A flat sheet edge is an awkward thing to grip. The target here is the Sigma 54 modulation protein / S30EA ribosomal protein from Oxalobacteraceae, and the site is mostly β-strand, with a proline loop at one end. Greasy patches (Val59, Ile71, Pro68, Pro69) lie among charged residues of both signs: Glu40, Glu61, Lys57, Arg63 and Lys89. A binder must cover the grease without leaving those charges unanswered.

The binder is a nanobody, a single antibody domain that reaches its target mainly through three loops, CDR1 to CDR3. Everything below, structures and outcomes alike, is computed; nobody has measured any of it. Residues are numbered straight along each chain as shown, not by an antibody scheme.

Target: MHIQLNTDNTVESHAPLVAHVETIVAETLQRFSERISRVEIHLSLINDHKHSGGEHKCVMEARIEGHPPIIASDHAISMHHSIHGAVNKLRRAIESTFGRINVNNKNGDAVNDTDPQFSS

Starting nanobody: QVQLQESGGGLVQAGGSLRLSCAASGSISSFNGMGWYRQAPGKQREFVAISLITSTSYAGSVKGRFTISRDNAKNTVYLQMNSLEPEDTAVYYCNVVLDDDHYWGQGTQVTVSA

In the starting model, CDR2 covers the centre of the site. The binder's Leu52 and Ile53 lie over strand residues, Ile50 and Ser57 touch the target's Pro69, and Ser55 hydrogen-bonds to its Arg63. Asn32 in CDR1 and Asp100 in CDR3 add polar contacts. This design is the first template, and a mutant replaces it only if it is predicted to bind better.

Q: Would ordering p.Val97Glu together with p.Asp100Gly give me a better binder than I have now?

A: No, an equivalent binder is predicted, so the template stays. Both residues sit in CDR3. Val97 rests on the target's Ile71, while Asp100 hydrogen-bonds to Ser73 and forms a salt bridge with Lys89. In the mutant, Glu97 keeps the Ile71 contact and adds hydrogen bonds to Ser73. Gly100 has no side chain, so the Lys89 salt bridge goes, though its backbone still bonds to Ser73. The binder also shifts. A fair inference is that Glu97's new polar contacts roughly offset what Asp100 gave up.

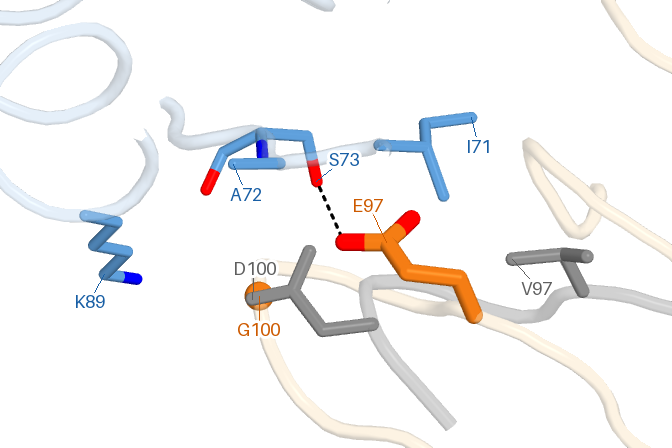
Close-up of p.Val97Glu and p.Asp100Gly, with old side chains in gray, new ones in orange and the target's Ile71, Ala72, Ser73 and Lys89 in blue. Each close-up shows one of several predicted models, with close polar atoms joined by dashes; the description keeps to bonds found in a majority of the models.

Q: Label the p.Ser30Arg variant as gain, loss, or neutral with respect to predicted binding.

A: Gain. The mutant is predicted to bind better and becomes the template. Residue 30 is in CDR1, at the rim of the interface. Ser30 only grazes the target's Lys57, and Arg30 does no more than that. Two positive side chains side by side are not an obvious attraction, so the contacts don't explain this improvement.

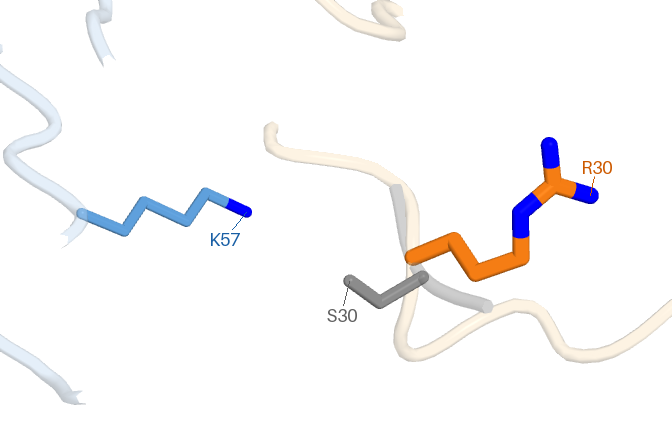
Close-up of p.Ser30Arg beside the target's Lys57.

Q: Does the p.Asp100Asn variant lose affinity for the target?

A: Yes, a large loss of affinity is predicted, and the template stays. Asp100 touches the target's Ala72, hydrogen-bonds to Ser73 and pairs with the positive Lys89. Asn is almost the same size but carries no charge. With it in place, the model no longer settles on a reliable way to dock the binder. The likely reason is the lost charge opposite Lys89, at least with the rest of this template unchanged.

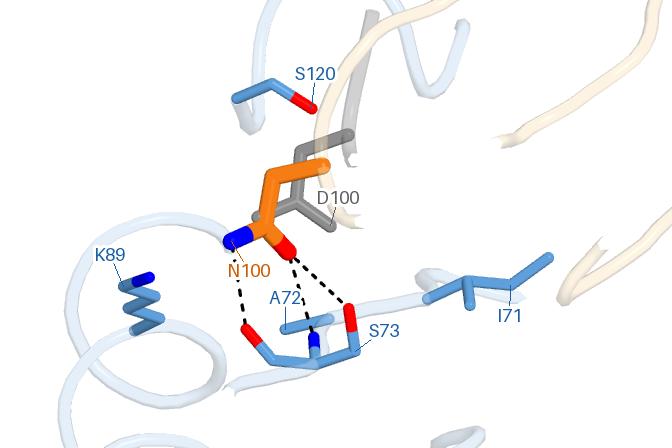
Close-up of p.Asp100Asn near the target's Ile71, Ala72, Ser73 and Lys89.

Q: Characterise the predicted binding outcome of p.Tyr58Trp.

A: Strongly impaired binding, so the template is kept. Tyr58, late in CDR2, has no steady contact with the target. Trp58 manages only a glancing touch on Arg63. The bigger change is around it: the binder moves, its Ile50 and Leu52 come away from the target's Pro69, and Leu52 also leaves Ile71. Ser57 gains a hydrogen bond to Arg63, which evidently doesn't make up for this. Trp is bulkier than Tyr, and that extra size probably disturbs the greasy contacts nearby.

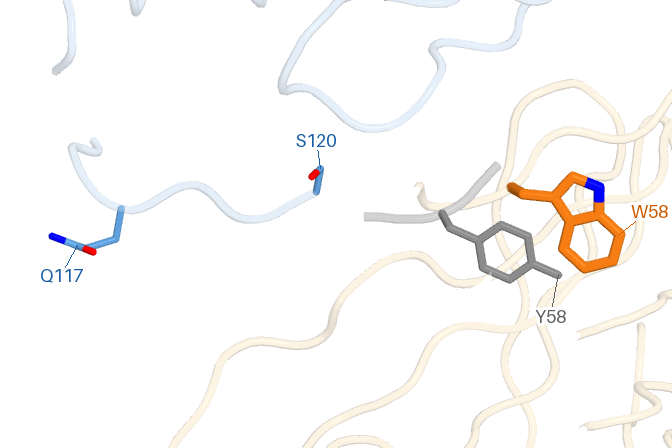
Close-up of p.Tyr58Trp, with the target's Gln117 and Ser120 drawn.

Q: How does p.Leu52Asp with p.Ser55Val look for binding?

A: Poor; binding is predicted to deteriorate badly, and the template stays. Both positions are in CDR2. Leu52 covers the target's Pro69 and Ile71 and lies against Glu61, while Ser55 hydrogen-bonds to Arg63. The mutant yields no docking that can be trusted. The chemistry looks swapped: a charged Asp now faces a greasy patch, and a Val that can't hydrogen-bond through its side chain faces Arg63. Since the two replacements came together, their shares of the damage are unknown.

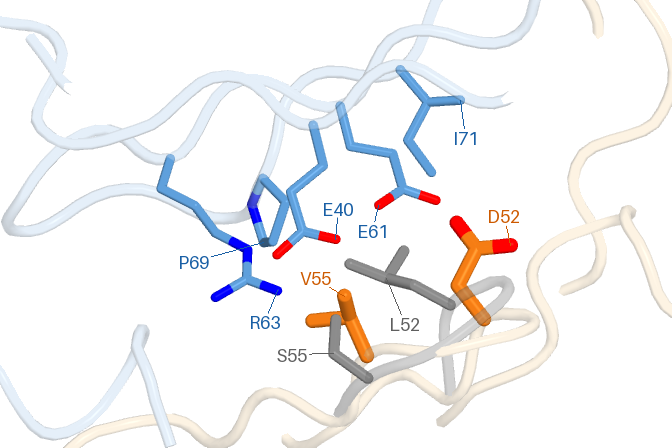
Close-up of p.Leu52Asp and p.Ser55Val laid onto the earlier design's pose, with the target's Glu40, Glu61, Arg63, Pro69 and Ile71.

Q: Would ordering p.Asp100Gly on its own give me a better binder than I have now?

A: No, a much worse binder is predicted, and the template is unchanged. Glycine removes the whole side chain that reaches the target's Ala72, Ser73 and Lys89, and the predicted complex loses its definition. The same replacement was tolerated alongside p.Val97Glu in the starting design. There, Glu97 supplied hydrogen bonds to Ser73; here Val97 can't, which may be why the loss goes uncompensated.

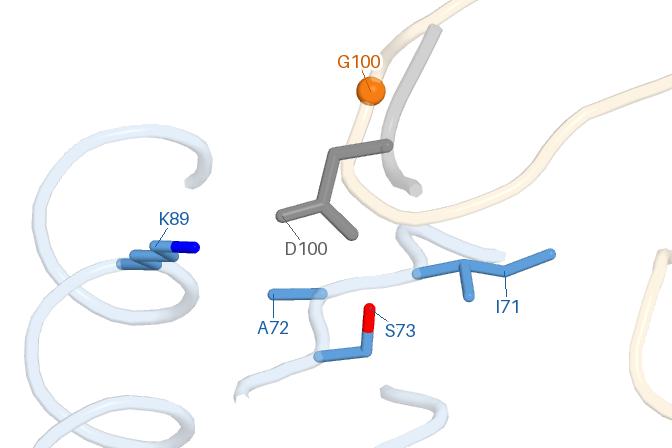
Close-up of p.Asp100Gly laid onto the earlier design's pose, with the target's Ile71, Ala72, Ser73 and Lys89.

Q: Label the p.Arg30Glu plus p.Ser55Glu variant as gain, loss, or neutral with respect to predicted binding.

A: Loss, and a large one; the template stands. Arg30 brushes the target's Lys57, and Ser55 hydrogen-bonds to Arg63. On charge alone, a Glu might seem welcome at either place, yet no dependable pose emerges. Glu55 is considerably larger than Ser, so crowding in CDR2 is one possible cause. The pair can't tell us which replacement matters more.

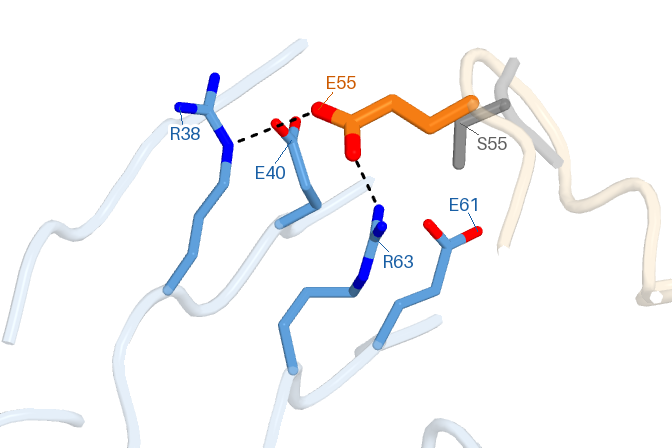
Close-up of p.Ser55Glu near the target's Arg38, Glu40, Glu61 and Arg63.

Q: Does the variant carrying p.Ser57Asn and p.Ala59Phe lose affinity for the target?

A: Yes, affinity is predicted to fall sharply, and the template remains. Ser57 sits against the target's Pro69 at the end of CDR2. Ala59, just beyond, has no steady contact. With both replaced, the docking becomes uncertain. Phe is far larger than Ala and could disturb the neighbouring loop, but that is a guess, because nothing here separates it from the change at 57.

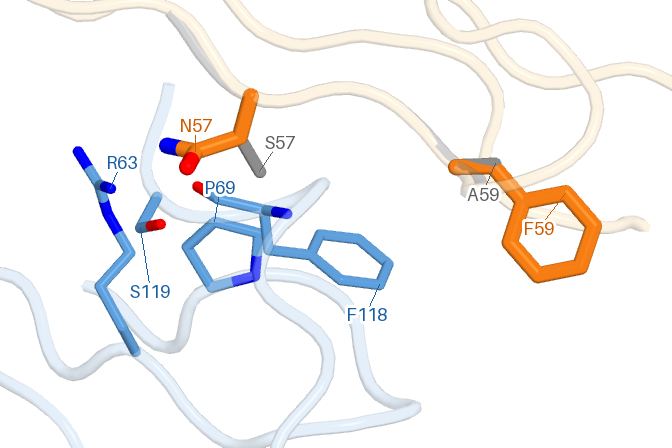
Close-up of p.Ser57Asn and p.Ala59Phe laid onto the earlier design's pose, with the target's Arg63, Pro69, Phe118 and Ser119.

Q: Characterise the predicted binding outcome of p.Val97Ser.

A: Severely impaired binding; the template is kept. In the current template, Val97 in CDR3 makes only light contact with the target's Ile71. Ser is smaller and polar, so it is a poorer partner for that greasy side chain, and the model can't place the binder with confidence. Still, the predicted loss is larger than such a light contact would suggest, so this explanation is partial at best.

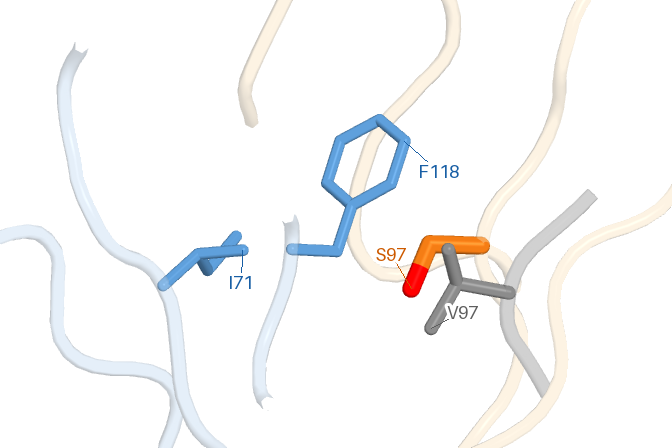
Close-up of p.Val97Ser near the target's Ile71 and Phe118.

Q: How does p.Ile50Tyr with p.Leu52Tyr look for binding?

A: Poor; binding is predicted to deteriorate heavily, leaving the template as it was. Ile50 rests on the target's Pro69, and Leu52 spans Pro69, Ile71 and Glu61. Tyr often gets along well with proline, so the idea isn't chemically strange. But two large rings replace two compact side chains, and the predicted interface falls apart. Too much bulk is the likeliest reason, though either Tyr could be the main offender.

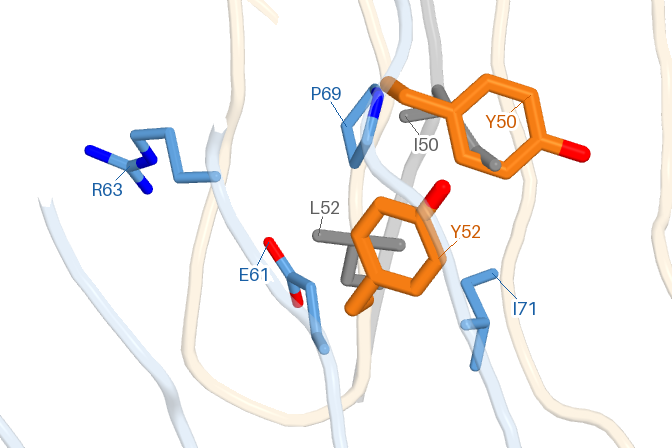
Close-up of p.Ile50Tyr and p.Leu52Tyr near the target's Glu61, Arg63, Pro69 and Ile71.

Q: Would ordering p.Ser57Thr give me a better binder than I have now?

A: No, a far worse binder is predicted, and the template holds. This one looks harmless: Thr57 still touches the target's Pro69 and even gains a hydrogen bond to Glu61. Yet the binder shifts. The backbone of Ile53 loses its hydrogen bond to Glu61, and Thr54 loses its own to Glu40. The new bond seems a poor trade for the two that vanish.

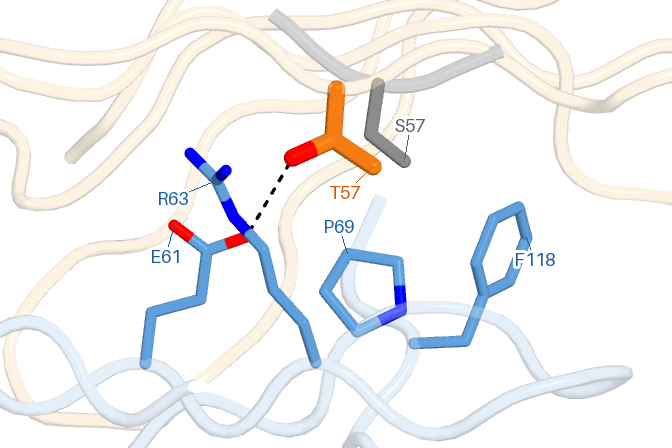
Close-up of p.Ser57Thr near the target's Glu61, Arg63, Pro69 and Phe118.

Q: Label the p.Asp100Glu variant as gain, loss, or neutral with respect to predicted binding.

A: Loss, again a large one, with no change of template. Glu keeps the negative charge that Asp100 offers to the target's Lys89, but its side chain is longer. The prediction no longer gives a firm pose. So charge alone doesn't seem to be enough here; the shorter reach of Asp probably matters too, given how closely it engages Ser73 and Ala72.

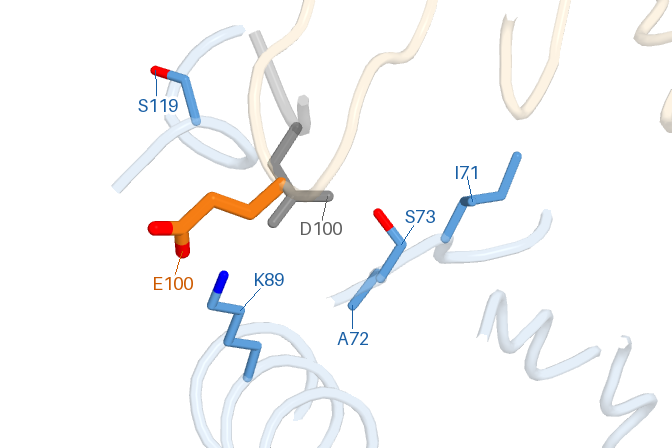
Close-up of p.Asp100Glu near the target's Ile71, Ala72, Ser73 and Lys89.

Q: Does the p.Ser57Phe variant lose affinity for the target?

A: Yes, affinity is predicted to be lost, though less drastically than in many of the mutants above. The template stays. Phe57 keeps hold of the target's Pro69 and also covers Arg63. In exchange the binder shifts: Phe47 leaves Pro69, Ser55 gives up its hydrogen bond to Arg63, and Thr54 gives up its bond to Glu40. The large ring probably makes its own contacts by pushing its neighbours out of theirs.

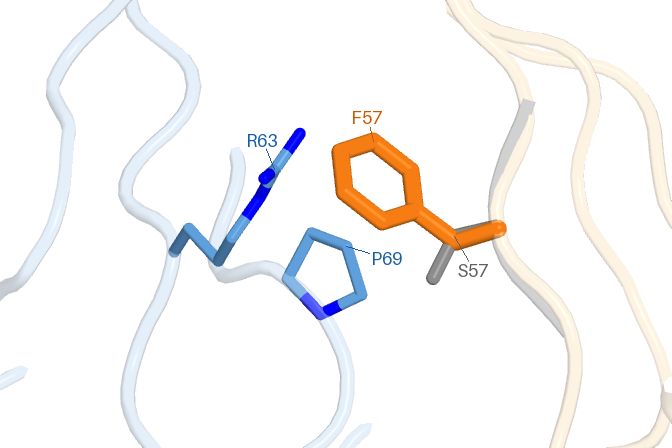
Close-up of p.Ser57Phe, with the old binder laid onto the new pose and the target's Arg63 and Pro69 drawn.

Q: Characterise the predicted binding outcome of p.Ser55Asn.

A: Badly impaired binding, so the template is retained. Ser55 hydrogen-bonds to the target's Arg63; Asn55 bonds to Glu40 instead. The binder moves, Thr54 loses its own bond to Glu40, the backbone of Ile53 lets go of Glu61, and Leu52 leaves Pro69. Asn is polar like Ser but larger, and that added size may be what upsets this tightly shared stretch of CDR2.

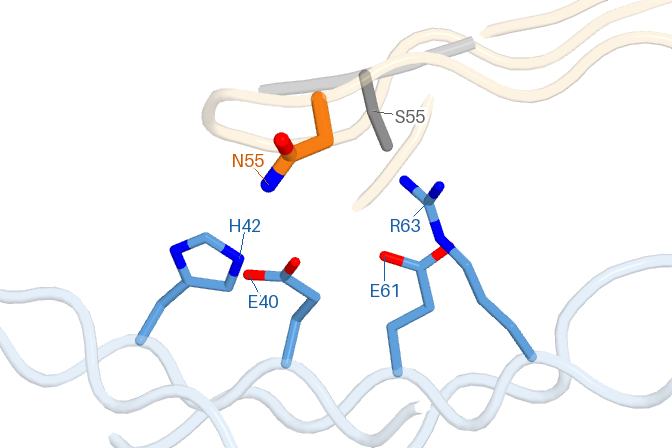
Close-up of p.Ser55Asn near the target's Glu40, His42, Glu61 and Arg63.

Q: How does p.Ser57Asp look for binding?

A: Promising: binding is predicted to improve, and this mutant becomes the template. Asp57 still rests on the target's Pro69, and the only listed change is that Phe47 no longer touches that proline. The contacts therefore don't show a direct source for the gain. One inference is that a negative charge suits the neighbourhood of the positive Arg63, even without a direct bond.

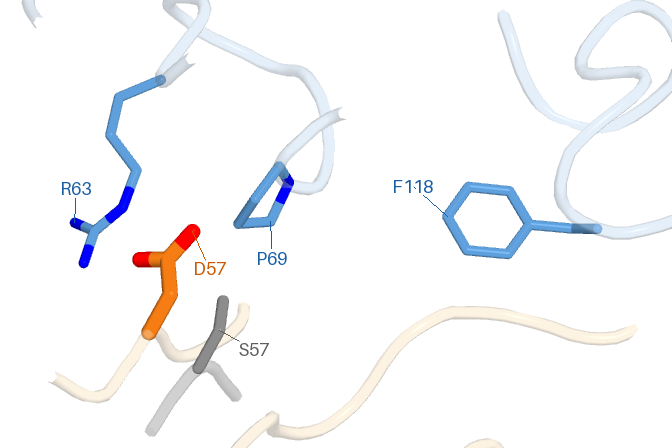
Close-up of p.Ser57Asp near the target's Arg63, Pro69 and Phe118.

Q: Would ordering p.Asn32Met give me a better binder than I have now?

A: No, a worse binder is predicted, and the template doesn't change. Asn32 in CDR1 hydrogen-bonds to the target's Lys57 and Ser73 and lies against Val59. Met32 has no steady contact at all. The binder shifts, and Asp100 loses its hydrogen bonds to Ser73 and its contact with Ala72. There are gains, including a salt bridge from Arg30 to Asp8 and new contacts from Phe31 to Ile46 and Lys57, but they don't rescue the prediction. Met can't replace Asn's hydrogen bonds, which is probably the root of it.

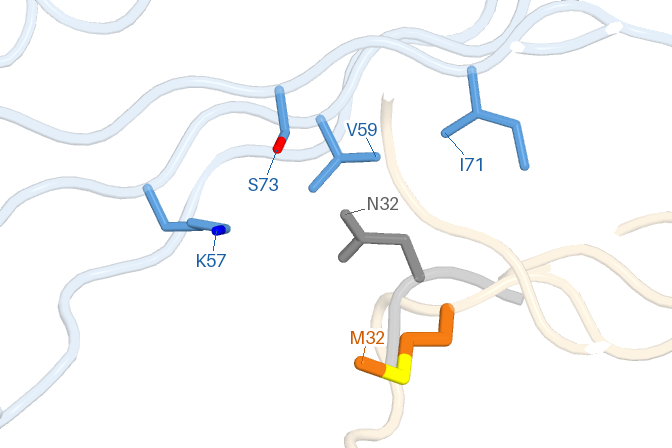
Close-up of p.Asn32Met near the target's Lys57, Val59, Ile71 and Ser73.

Q: Label the p.Leu52Trp plus p.Asp57Glu variant as gain, loss, or neutral with respect to predicted binding.

A: Loss, and a large one; the template stays. Leu52 covers the target's Pro69 and Ile71 beside Glu61, and Asp57 sits on Pro69. Both replacements are bigger than what they replace, and the model finds no convincing pose. Crowding at the centre of CDR2 is a reasonable suspicion, but the pair doesn't reveal whether Trp52, Glu57 or both are at fault.

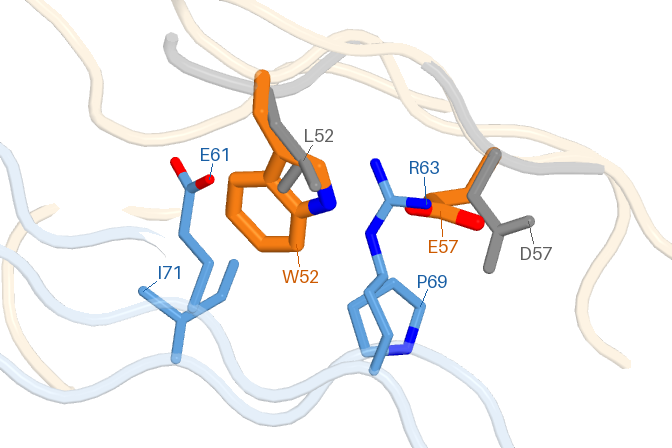
Close-up of p.Leu52Trp and p.Asp57Glu laid onto the earlier design's pose, with the target's Glu61, Arg63, Pro69 and Ile71.

Q: Does the variant with p.Asn32Asp and p.Asp100Asn lose affinity for the target?

A: No, it is predicted to gain affinity, and it becomes the template. Asp32 forms a salt bridge with the target's Lys57 and keeps its contact with Val59. Asn100 gives up the Lys89 salt bridge, but its side chain still hydrogen-bonds to the backbone of Ser73. The binder shifts, and its Asp99 forms a second salt bridge with Lys57. p.Asp100Asn alone was a heavy predicted loss in an earlier template, so context matters. Perhaps the new negative charges around Lys57 make up for the one lost near Lys89.

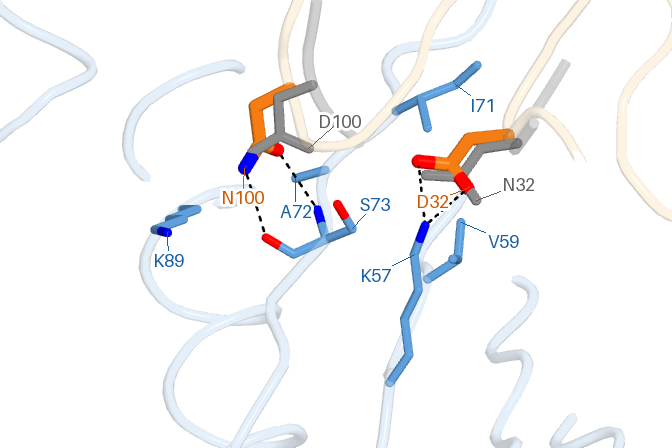
Close-up of p.Asn32Asp and p.Asp100Asn near the target's Lys57, Val59, Ile71, Ala72, Ser73 and Lys89.

That last mutant is the best design overall. It carries p.Ser30Arg, p.Asn32Asp, p.Ser57Asp and p.Asp100Asn, and is predicted to bind far better than the starting nanobody.

Final nanobody: QVQLQESGGGLVQAGGSLRLSCAASGSISRFDGMGWYRQAPGKQREFVAISLITSTDYAGSVKGRFTISRDNAKNTVYLQMNSLEPEDTAVYYCNVVLDNDHYWGQGTQVTVSA

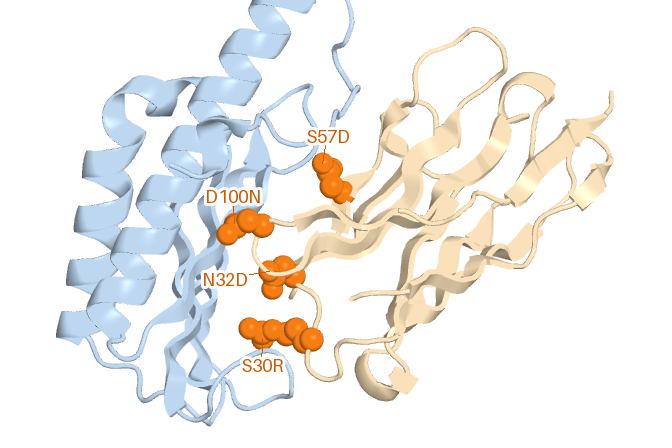
The whole final complex, with the target in pale blue, the binder in pale orange and the side chains that differ from the start shown as orange spheres.

So what do the predictions favor against this target? At the centre of CDR2, compact greasy side chains: Ile50 and Leu52 over Pro69 and Ile71. Asp, Tyr and Trp at 52 all went with large predicted losses, though always alongside a second replacement. Position 55 favors a small Ser facing Arg63; Asn fails there alone, and Val and Glu fail in pairs.

Position 57 favors Asp. Thr and Phe are predicted to hurt on their own, while Asn and Glu were seen only in failing pairs. Tyr58 is best left alone, even though it doesn't steadily touch the target.

Around Lys57, position 32 wants a polar side chain that can engage the lysine. Met is predicted to be worse, and Asp does well, though it was seen only with Asn100. Position 100 depends on its partners: with Asn32 and Val97 in place, Asp is favored over Asn, Gly and Glu, whereas Asn works beside Asp32. At 97, Val is favored over Ser, and Glu broke even only when paired with Gly100. Arg30 helps for reasons the contacts don't show.

The things to avoid are extra bulk in CDR2, charge placed over the greasy patch, and judging a replacement by its own new contact. Several mutants gained one and were still predicted to bind worse, because their neighbours lost theirs.